# Designing a minibinder against a STAS domain

The target is a STAS domain-containing protein from Couchioplanes caeruleus, or possibly one domain of it. Its binding site spans helices and neighboring loops.

Target sequence: MTWSRDGGLLTVFLAGDLDGGVSTALHARLYDLLTADPADKIVLDLAGVPFCDASGARVLTAAHHLATSRGADCRARRAQPSVAWLLRLTHAAHLLALDD

Starting minibinder, 74 residues: MSEAEVKERVASLLKAAAEAEARGDKRRRDEYIREARETLRGSGIDFARLKREKGSGRRFIALVSYLAELERQQ

Computed backbone of the complex, before any changes:
């Protein structure tokens, strides 16, 4: 996981499979990042994510809920087709404004 | 029933379960989840083989992970 900041915008670049093997560690890293830096907008960039299962979807939605609880807009972008398909099935795509 | 048809039917059932949950119809939700599991069980699909294969096997594994998540919530 890497990130960049430009004013009130925080962009988080996720990479690798988002599954049960990484979900706990990723959730903790996102929590630390989202709570340490004040941001108005957060973008979860999924271009580097080739696979996501239900555990991965839960981590993304938990990040969205945390961001919105702190007053930030949080959305995702650049999901590969199979990842977007799962996120739409679980309704995470709607929460993350993925198809906007 | 082909693997593609099984995948489509299971996905349709899980979508229906989510819609039933959103309207508070827990009985229908639970019925759709059980039907999805029975569809997979009756298919004879070897998930160990699908884990070793790339492409459509990975999407099917993700779908099954979502079914398992919904079952844990019952």
């Amino acid at each position: 996981m890497t990130w960049s900041r430009d004013g009130g915008l925080l962009t988080v670049f996720l990479a690798g499979d988002l599954d049960g093997g990484v979900s706990t560690a990723l959730h903790a890293r996102l929590y630390d990042l989202l709570t340490a830096d004040p941001a108005d907008k957060i973008v979860l960039d999924l271009a580097g994510v080739p696979f996501c299962d239900a555990s991965g979807a839960r981590v993304l939605t938990a990040a969205h809920h945390l961001a919105t609880s702190r007053g930030a807009d949080c959305r995702a972008r650049r999901a590969q087709p199979s990842v977007a398909w799962l996120l739409r099935l679980t309704h995470a795509a709607h929460l993350l404004a993925l198809d906007d | 029933m082909s693997e593609a048809e099984v995948k489509e039917r299971v996905a349709s059932l899980l979508k229906a379960a989510a819609e039933a949950e959103a309207r508070g119809d827990k009985r229908r939700r639970d019925e759709y989840i059980r039907e999805a599991r029975e569809t997979l069980r009756g298919s004879g699909i070897d998930f160990a083989r699908l884990k070793r294969e790339k492409g459509s096997g990975r999407r099917f594994i993700a779908l099954v992970s979502y079914l398992a998540e919904l079952e844990r919530q019952q």

The target's helices contribute Ala54, Arg58, Trp85, Leu86, Leu89 and Thr90 to the site, and its loops add Asp17, Asp19, Pro50, Phe51, Cys52 and Asp53. The starting binder meets this surface with helix 3. All structures and binding outcomes here are computed predictions, not measurements.

Each mutant is made from, and compared with, the parent sequence, meaning the best design so far. Replacements carry forward only when the mutant improves on it.

1. The first mutant combines K7A and E21L in helix 1 with R52K in a loop, all at positions without steady target contact. With these replacements, predicted affinity climbs, and the mutant becomes the parent sequence. Binder Ala7 grazes target Trp85, which also gains a hydrogen bond with binder Glu8 and packing from binder Ala11. Binder Ile61 meets target Phe51, while binder Arg59 leaves target Ser82. Helix 1 may now sit closer, but no single replacement can take the credit.

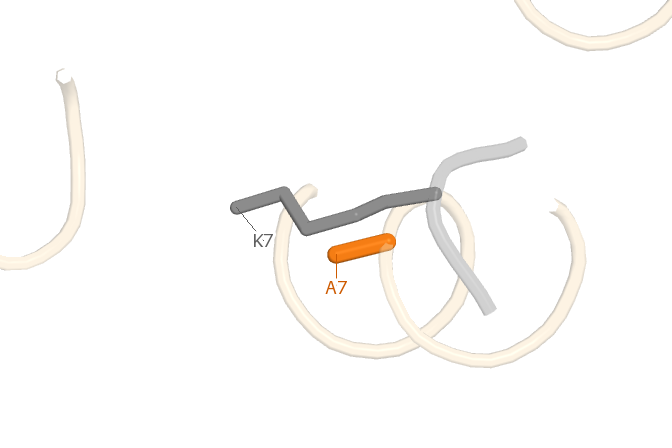
K7A, with the old side chain gray and the new one orange; target residues, blue in close-ups, are too distant to appear. Throughout, dashed lines are the polar contacts of just the one model drawn; the description keeps to bonds found in a majority of the models.

2. A62N changes a helix 3 alanine nestled against target Phe51, Asp53 and Leu86. Predicted recognition of the target is far poorer, and no reliable bound structure emerges. The space probably suits a methyl group better than a larger, polar amide.

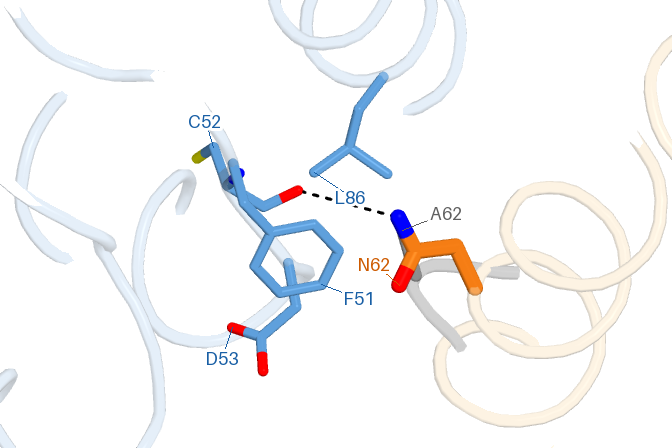
A62N with target Phe51, Cys52, Asp53 and Leu86.

3. I61L reshapes a helix 3 side chain resting on target Phe51. The expected effect is that binding gets neither stronger nor weaker. Leucine keeps that contact, suggesting some tolerance of hydrophobic shape, although binder Glu8 loses its hydrogen bond to target Trp85. The parent sequence retains isoleucine.

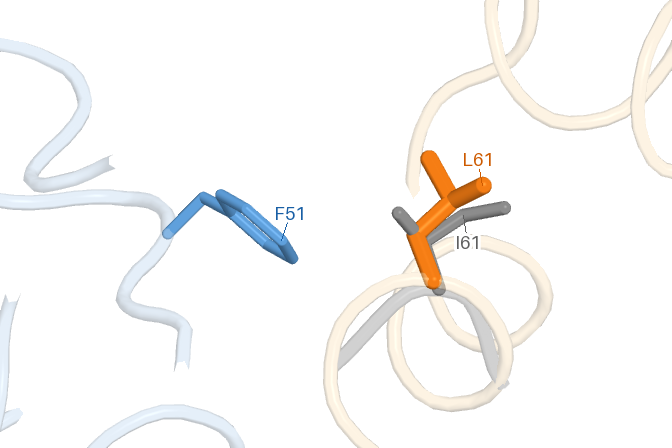
I61L beside target Phe51.

4. K15F replaces a helix 1 lysine that just brushes target Leu89. Modelled binding trails far behind that of the parent sequence. Phenylalanine lies against target Arg88 and Leu89, but the bond from binder Glu8 to target Trp85 disappears. I61L loses that bond harmlessly, so the contacts do not readily explain the drop.

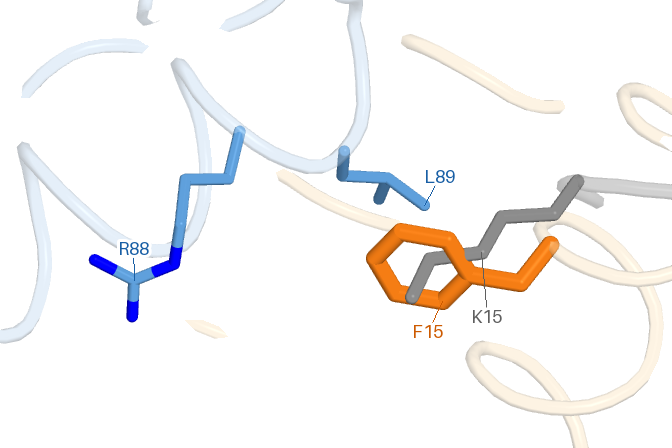
K15F with target Arg88 and Leu89.

5. S65K replaces a helix 3 serine that touches target Asp53 and hydrogen-bonds to the backbone of target Ala54. Predicted affinity falls steeply, with no dependable placement of the binder. Despite the nearby negative charge, lysine is probably too long for this spot, and it gives up serine's hydroxyl.

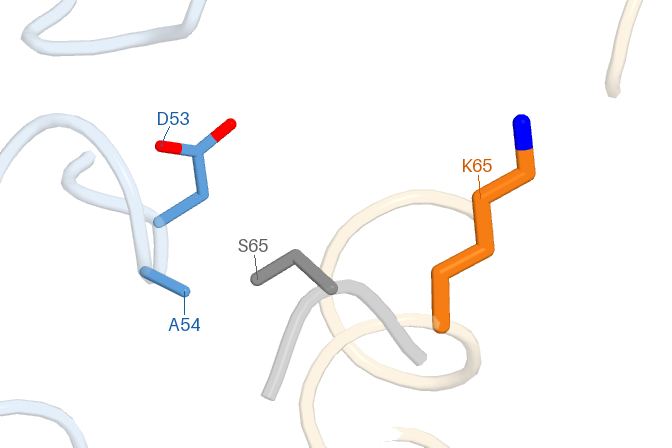
S65K with target Asp53 and Ala54.

6. L63A trims a helix 3 leucine lying against target Trp85. Computed recognition is much poorer, and the complex is left uncertain. A lone methyl presumably cannot cover the broad indole ring as leucine does.

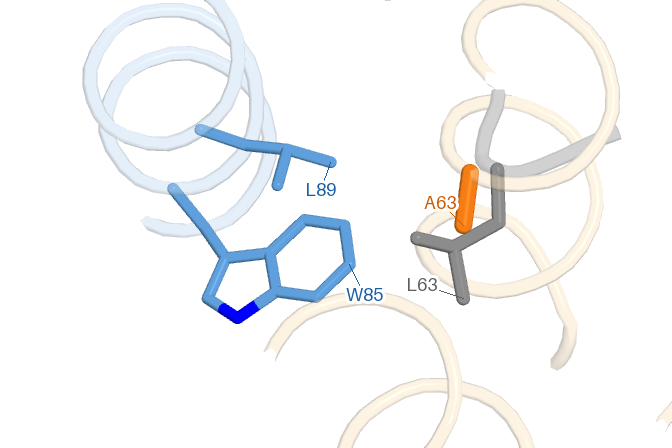
L63A with target Trp85 and Leu89.

7. This mutant combines E8D, R59H and S65I. Binder Glu8 and Arg59 contact target Trp85, while binder Ser65 meets target Asp53 and Ala54. Binding is expected to get far weaker, and no convincing arrangement is found. Crowding by isoleucine is plausible, but the three effects cannot be separated.

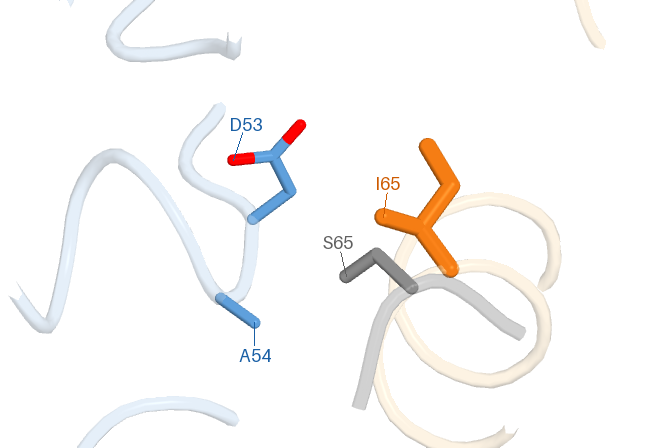
S65I with target Asp53 and Ala54.

8. R59K exchanges a helix 3 arginine that leans on target Trp85. Predicted binding resembles that of the parent sequence, which stays unchanged. Lysine makes the same contact, probably because both residues offer the ring a long, positively charged side chain.

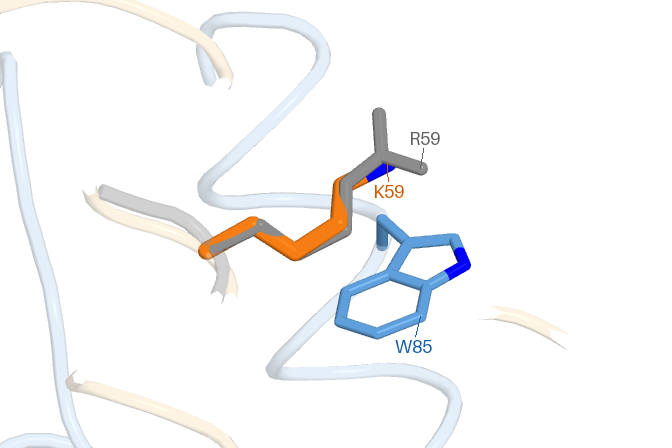
R59K beside target Trp85.

9. E69S shortens a helix 3 glutamate that rests against target Arg58 and forms a salt bridge with it. Modelled affinity drops sharply. Serine only skims target Ala54 and Arg58, and binder Tyr66 loses its contact with target Ala54. The missing charge pair is the likeliest cause.

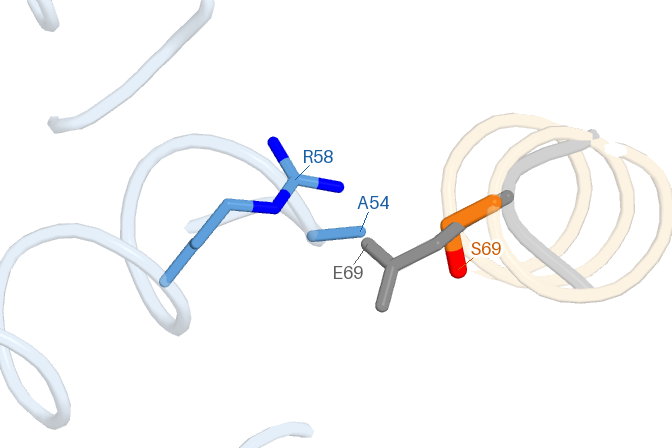
E69S with target Ala54 and Arg58.

10. A11L enlarges a helix 1 alanine touching target Trp85 and Leu89. Recognition is predicted to be far poorer, with no trustworthy bound structure. Leucine suits these neighbors chemically, but its bulk may push the helix away.

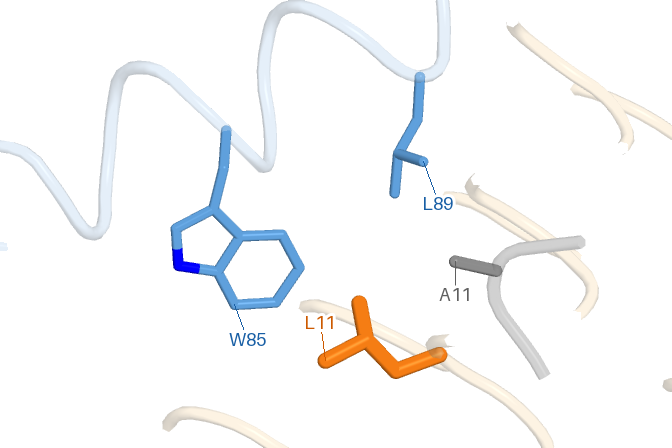
A11L with target Trp85 and Leu89.

11. S65R returns to the binder serine beside target Asp53 and Ala54. The computed effect is much weaker binding, and the binder's position is unresolved. As with lysine, a complementary charge apparently cannot make up for extra bulk and a lost hydroxyl.

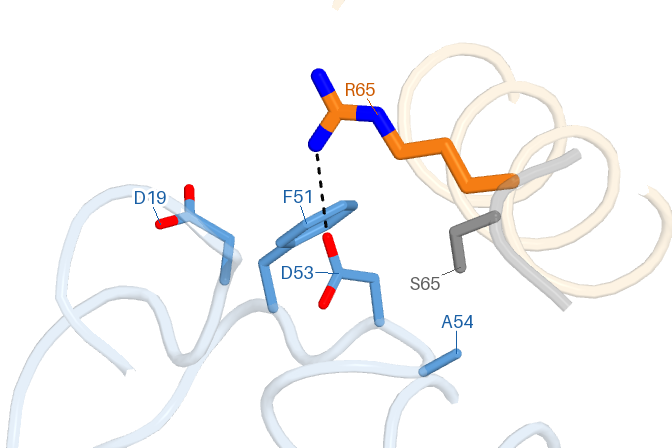
S65R with target Asp19, Phe51, Asp53 and Ala54.

12. A7N alters the helix 1 alanine that grazes target Trp85. Predicted binding falls far short of the parent sequence's. Asparagine makes no lasting contact, binder Glu8 loses its bond to target Trp85, and binder Ile61 leaves target Phe51. A small residue here may help the helices settle onto the site.

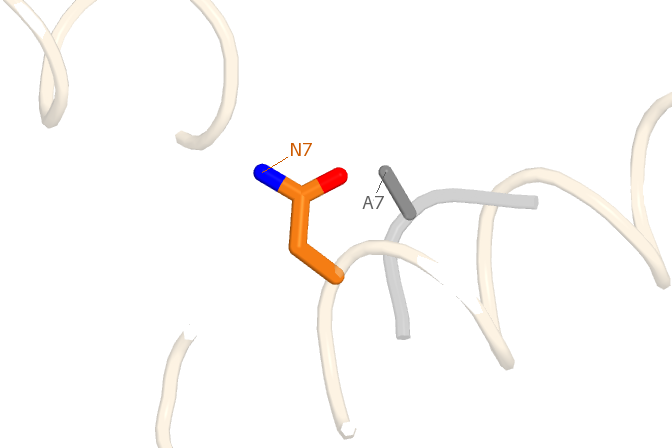
A7N, with no target residue near enough to draw.

13. R58Y replaces the binder's Arg58 in helix 3, which forms a salt bridge with target Asp17 and lies on target Phe51. Predicted affinity declines, though less steeply than in the earlier losses. Tyrosine touches target Phe51 and Ser82, while binder Lys52 reaches target Phe51 and pairs with target Asp17 and Asp19. Those new salt bridges may partly offset the lost one.

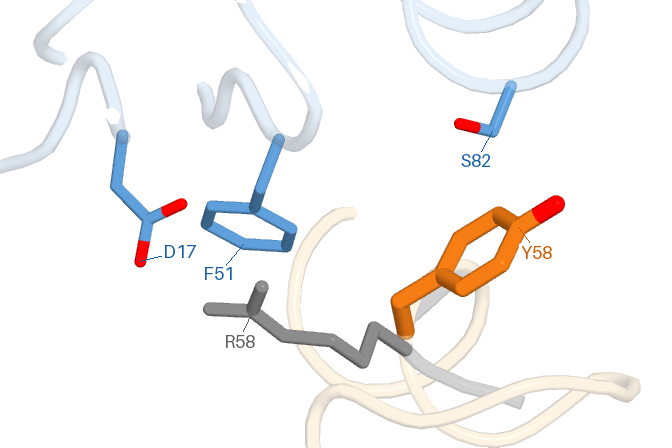
R58Y with target Asp17, Phe51 and Ser82.

14. S65M puts an uncharged, flexible chain in place of the serine contacting target Asp53 and Ala54. Modelled recognition is far poorer, and no clear complex emerges. Since methionine fares like lysine and arginine, size or the missing hydrogen bond seems a better explanation than charge.

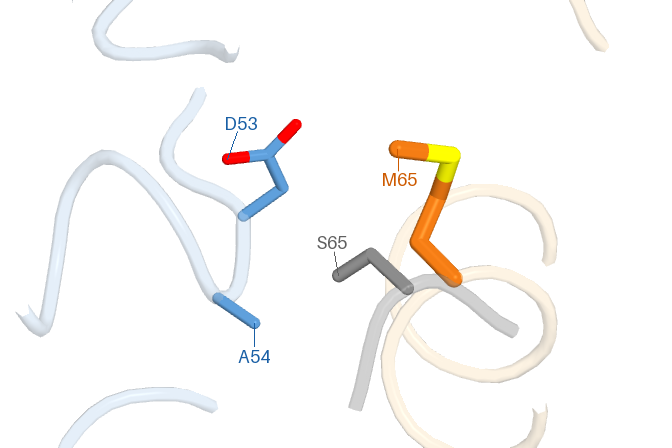
S65M with target Asp53 and Ala54.

15. A11S, R59Y and I61K come together. Binder Ala11 touches target Trp85 and Leu89, binder Arg59 shares that tryptophan, and binder Ile61 meets target Phe51. Binding is expected to become much weaker, with no reliable placement. Added polarity at hydrophobic contacts could contribute, as could the bulky tyrosine, but none is tested alone.

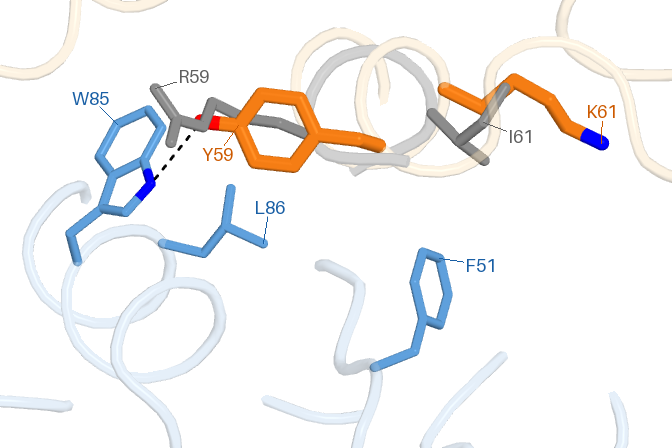
R59Y and I61K with target Phe51, Trp85 and Leu86.

16. The next mutant carries E8Q, R58K and R59Q. Binder Glu8 and Arg59 contact target Trp85, and binder Arg58 engages target Asp17 and Phe51. Computed binding lags far behind that of the parent sequence. With the bound arrangement uncertain, the contacts cannot say which replacement matters.

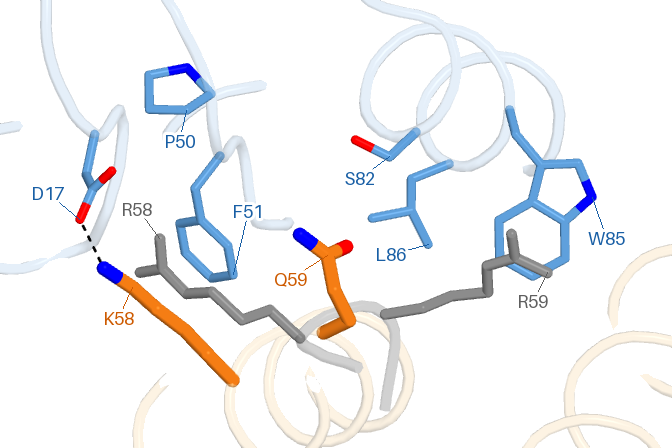
R58K and R59Q with target Asp17, Pro50, Phe51, Ser82, Trp85 and Leu86.

17. Q73A changes a loop glutamine near the binder's C-terminus that has no persistent target contact. Predicted affinity rises, and this mutant becomes the parent sequence. Alanine makes no steady contact either, so any benefit is presumably indirect.

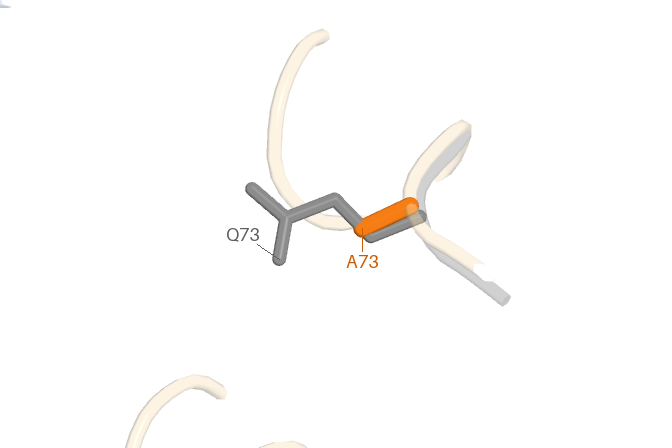
Q73A, with no target residue near enough to draw.

18. E8A, A11N and K15R all fall in helix 1. In the new parent sequence, binder Glu8 brushes target Trp85, binder Lys15 brushes target Leu89, and binder Ala11 rests on both. Predicted recognition is much poorer, without a dependable complex. Crowding at binder position 11 would fit the A11L result, though the other replacements may contribute.

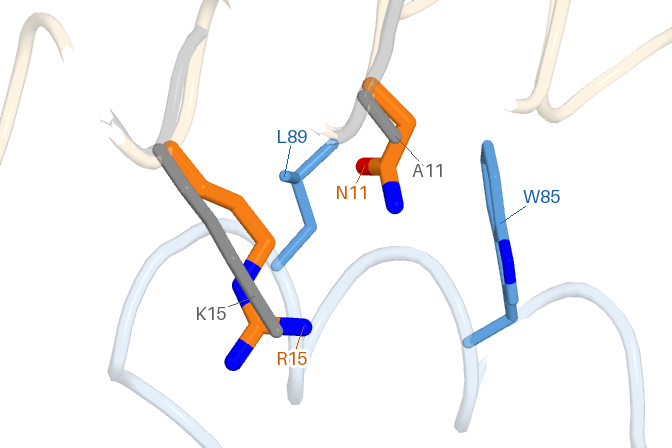
A11N and K15R laid onto the earlier design's pose, with target Trp85 and Leu89.

19. R58M replaces binder Arg58, which now hydrogen-bonds to the backbone of target Pro50 while lying on target Phe51. The expected effect is far weaker binding. Methionine keeps the ring contact but lacks the hydrogen bond. Together with R58Y, this suggests that packing alone cannot stand in for arginine's charged, hydrogen-bonding tip.

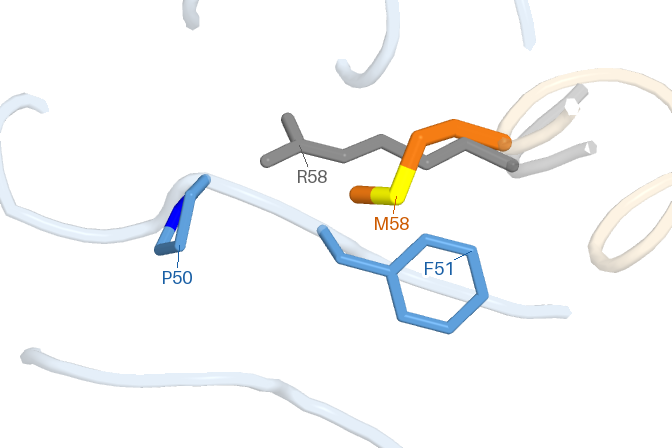
R58M with target Pro50 and Phe51.

The best design is mutant 17, carrying K7A, E21L, R52K and Q73A. It is predicted to bind far better than the starting design, and its interface is modelled with confidence.

Final sequence: MSEAEVAERVASLLKAAAEALARGDKRRRDEYIREARETLRGSGIDFARLKKEKGSGRRFIALVSYLAELERAQ

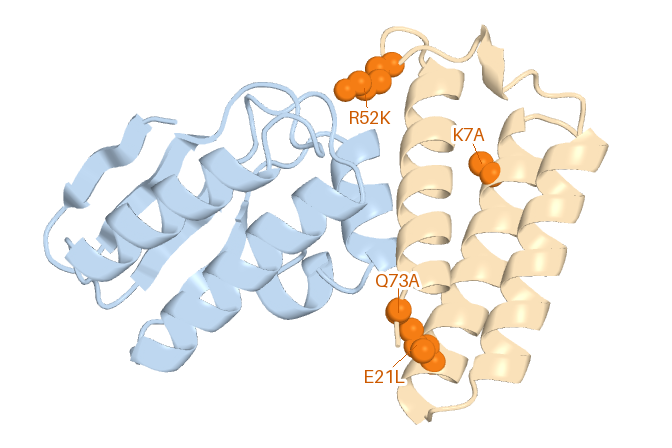
The final complex, with the target pale blue, the binder pale orange and side chains that differ from the start as orange spheres.

Against this target, the predictions favor small binder residues at the closest contacts: Ala62 against target Phe51, Asp53 and Leu86, Ser65 bonded to the backbone of target Ala54, and Ala11 against target Trp85 and Leu89. Larger side chains pack around them. Binder position 61 takes isoleucine or leucine on target Phe51, while binder Leu63 and an arginine or lysine at position 59 cover target Trp85. Binder Tyr66 meets target Ala54, Leu89 and Thr90, though no alternative is tested.

The favored polar contacts pair binder Glu69 with target Arg58, and binder Arg58 with the backbone of target Pro50. Binder Lys52 also pairs with target Asp17 and Asp19 in the final model. The predictions argue against enlarging binder positions 7, 11, 62 and 65, placing phenylalanine at 15, trimming the leucine at 63, or removing the charge at 58 or 69.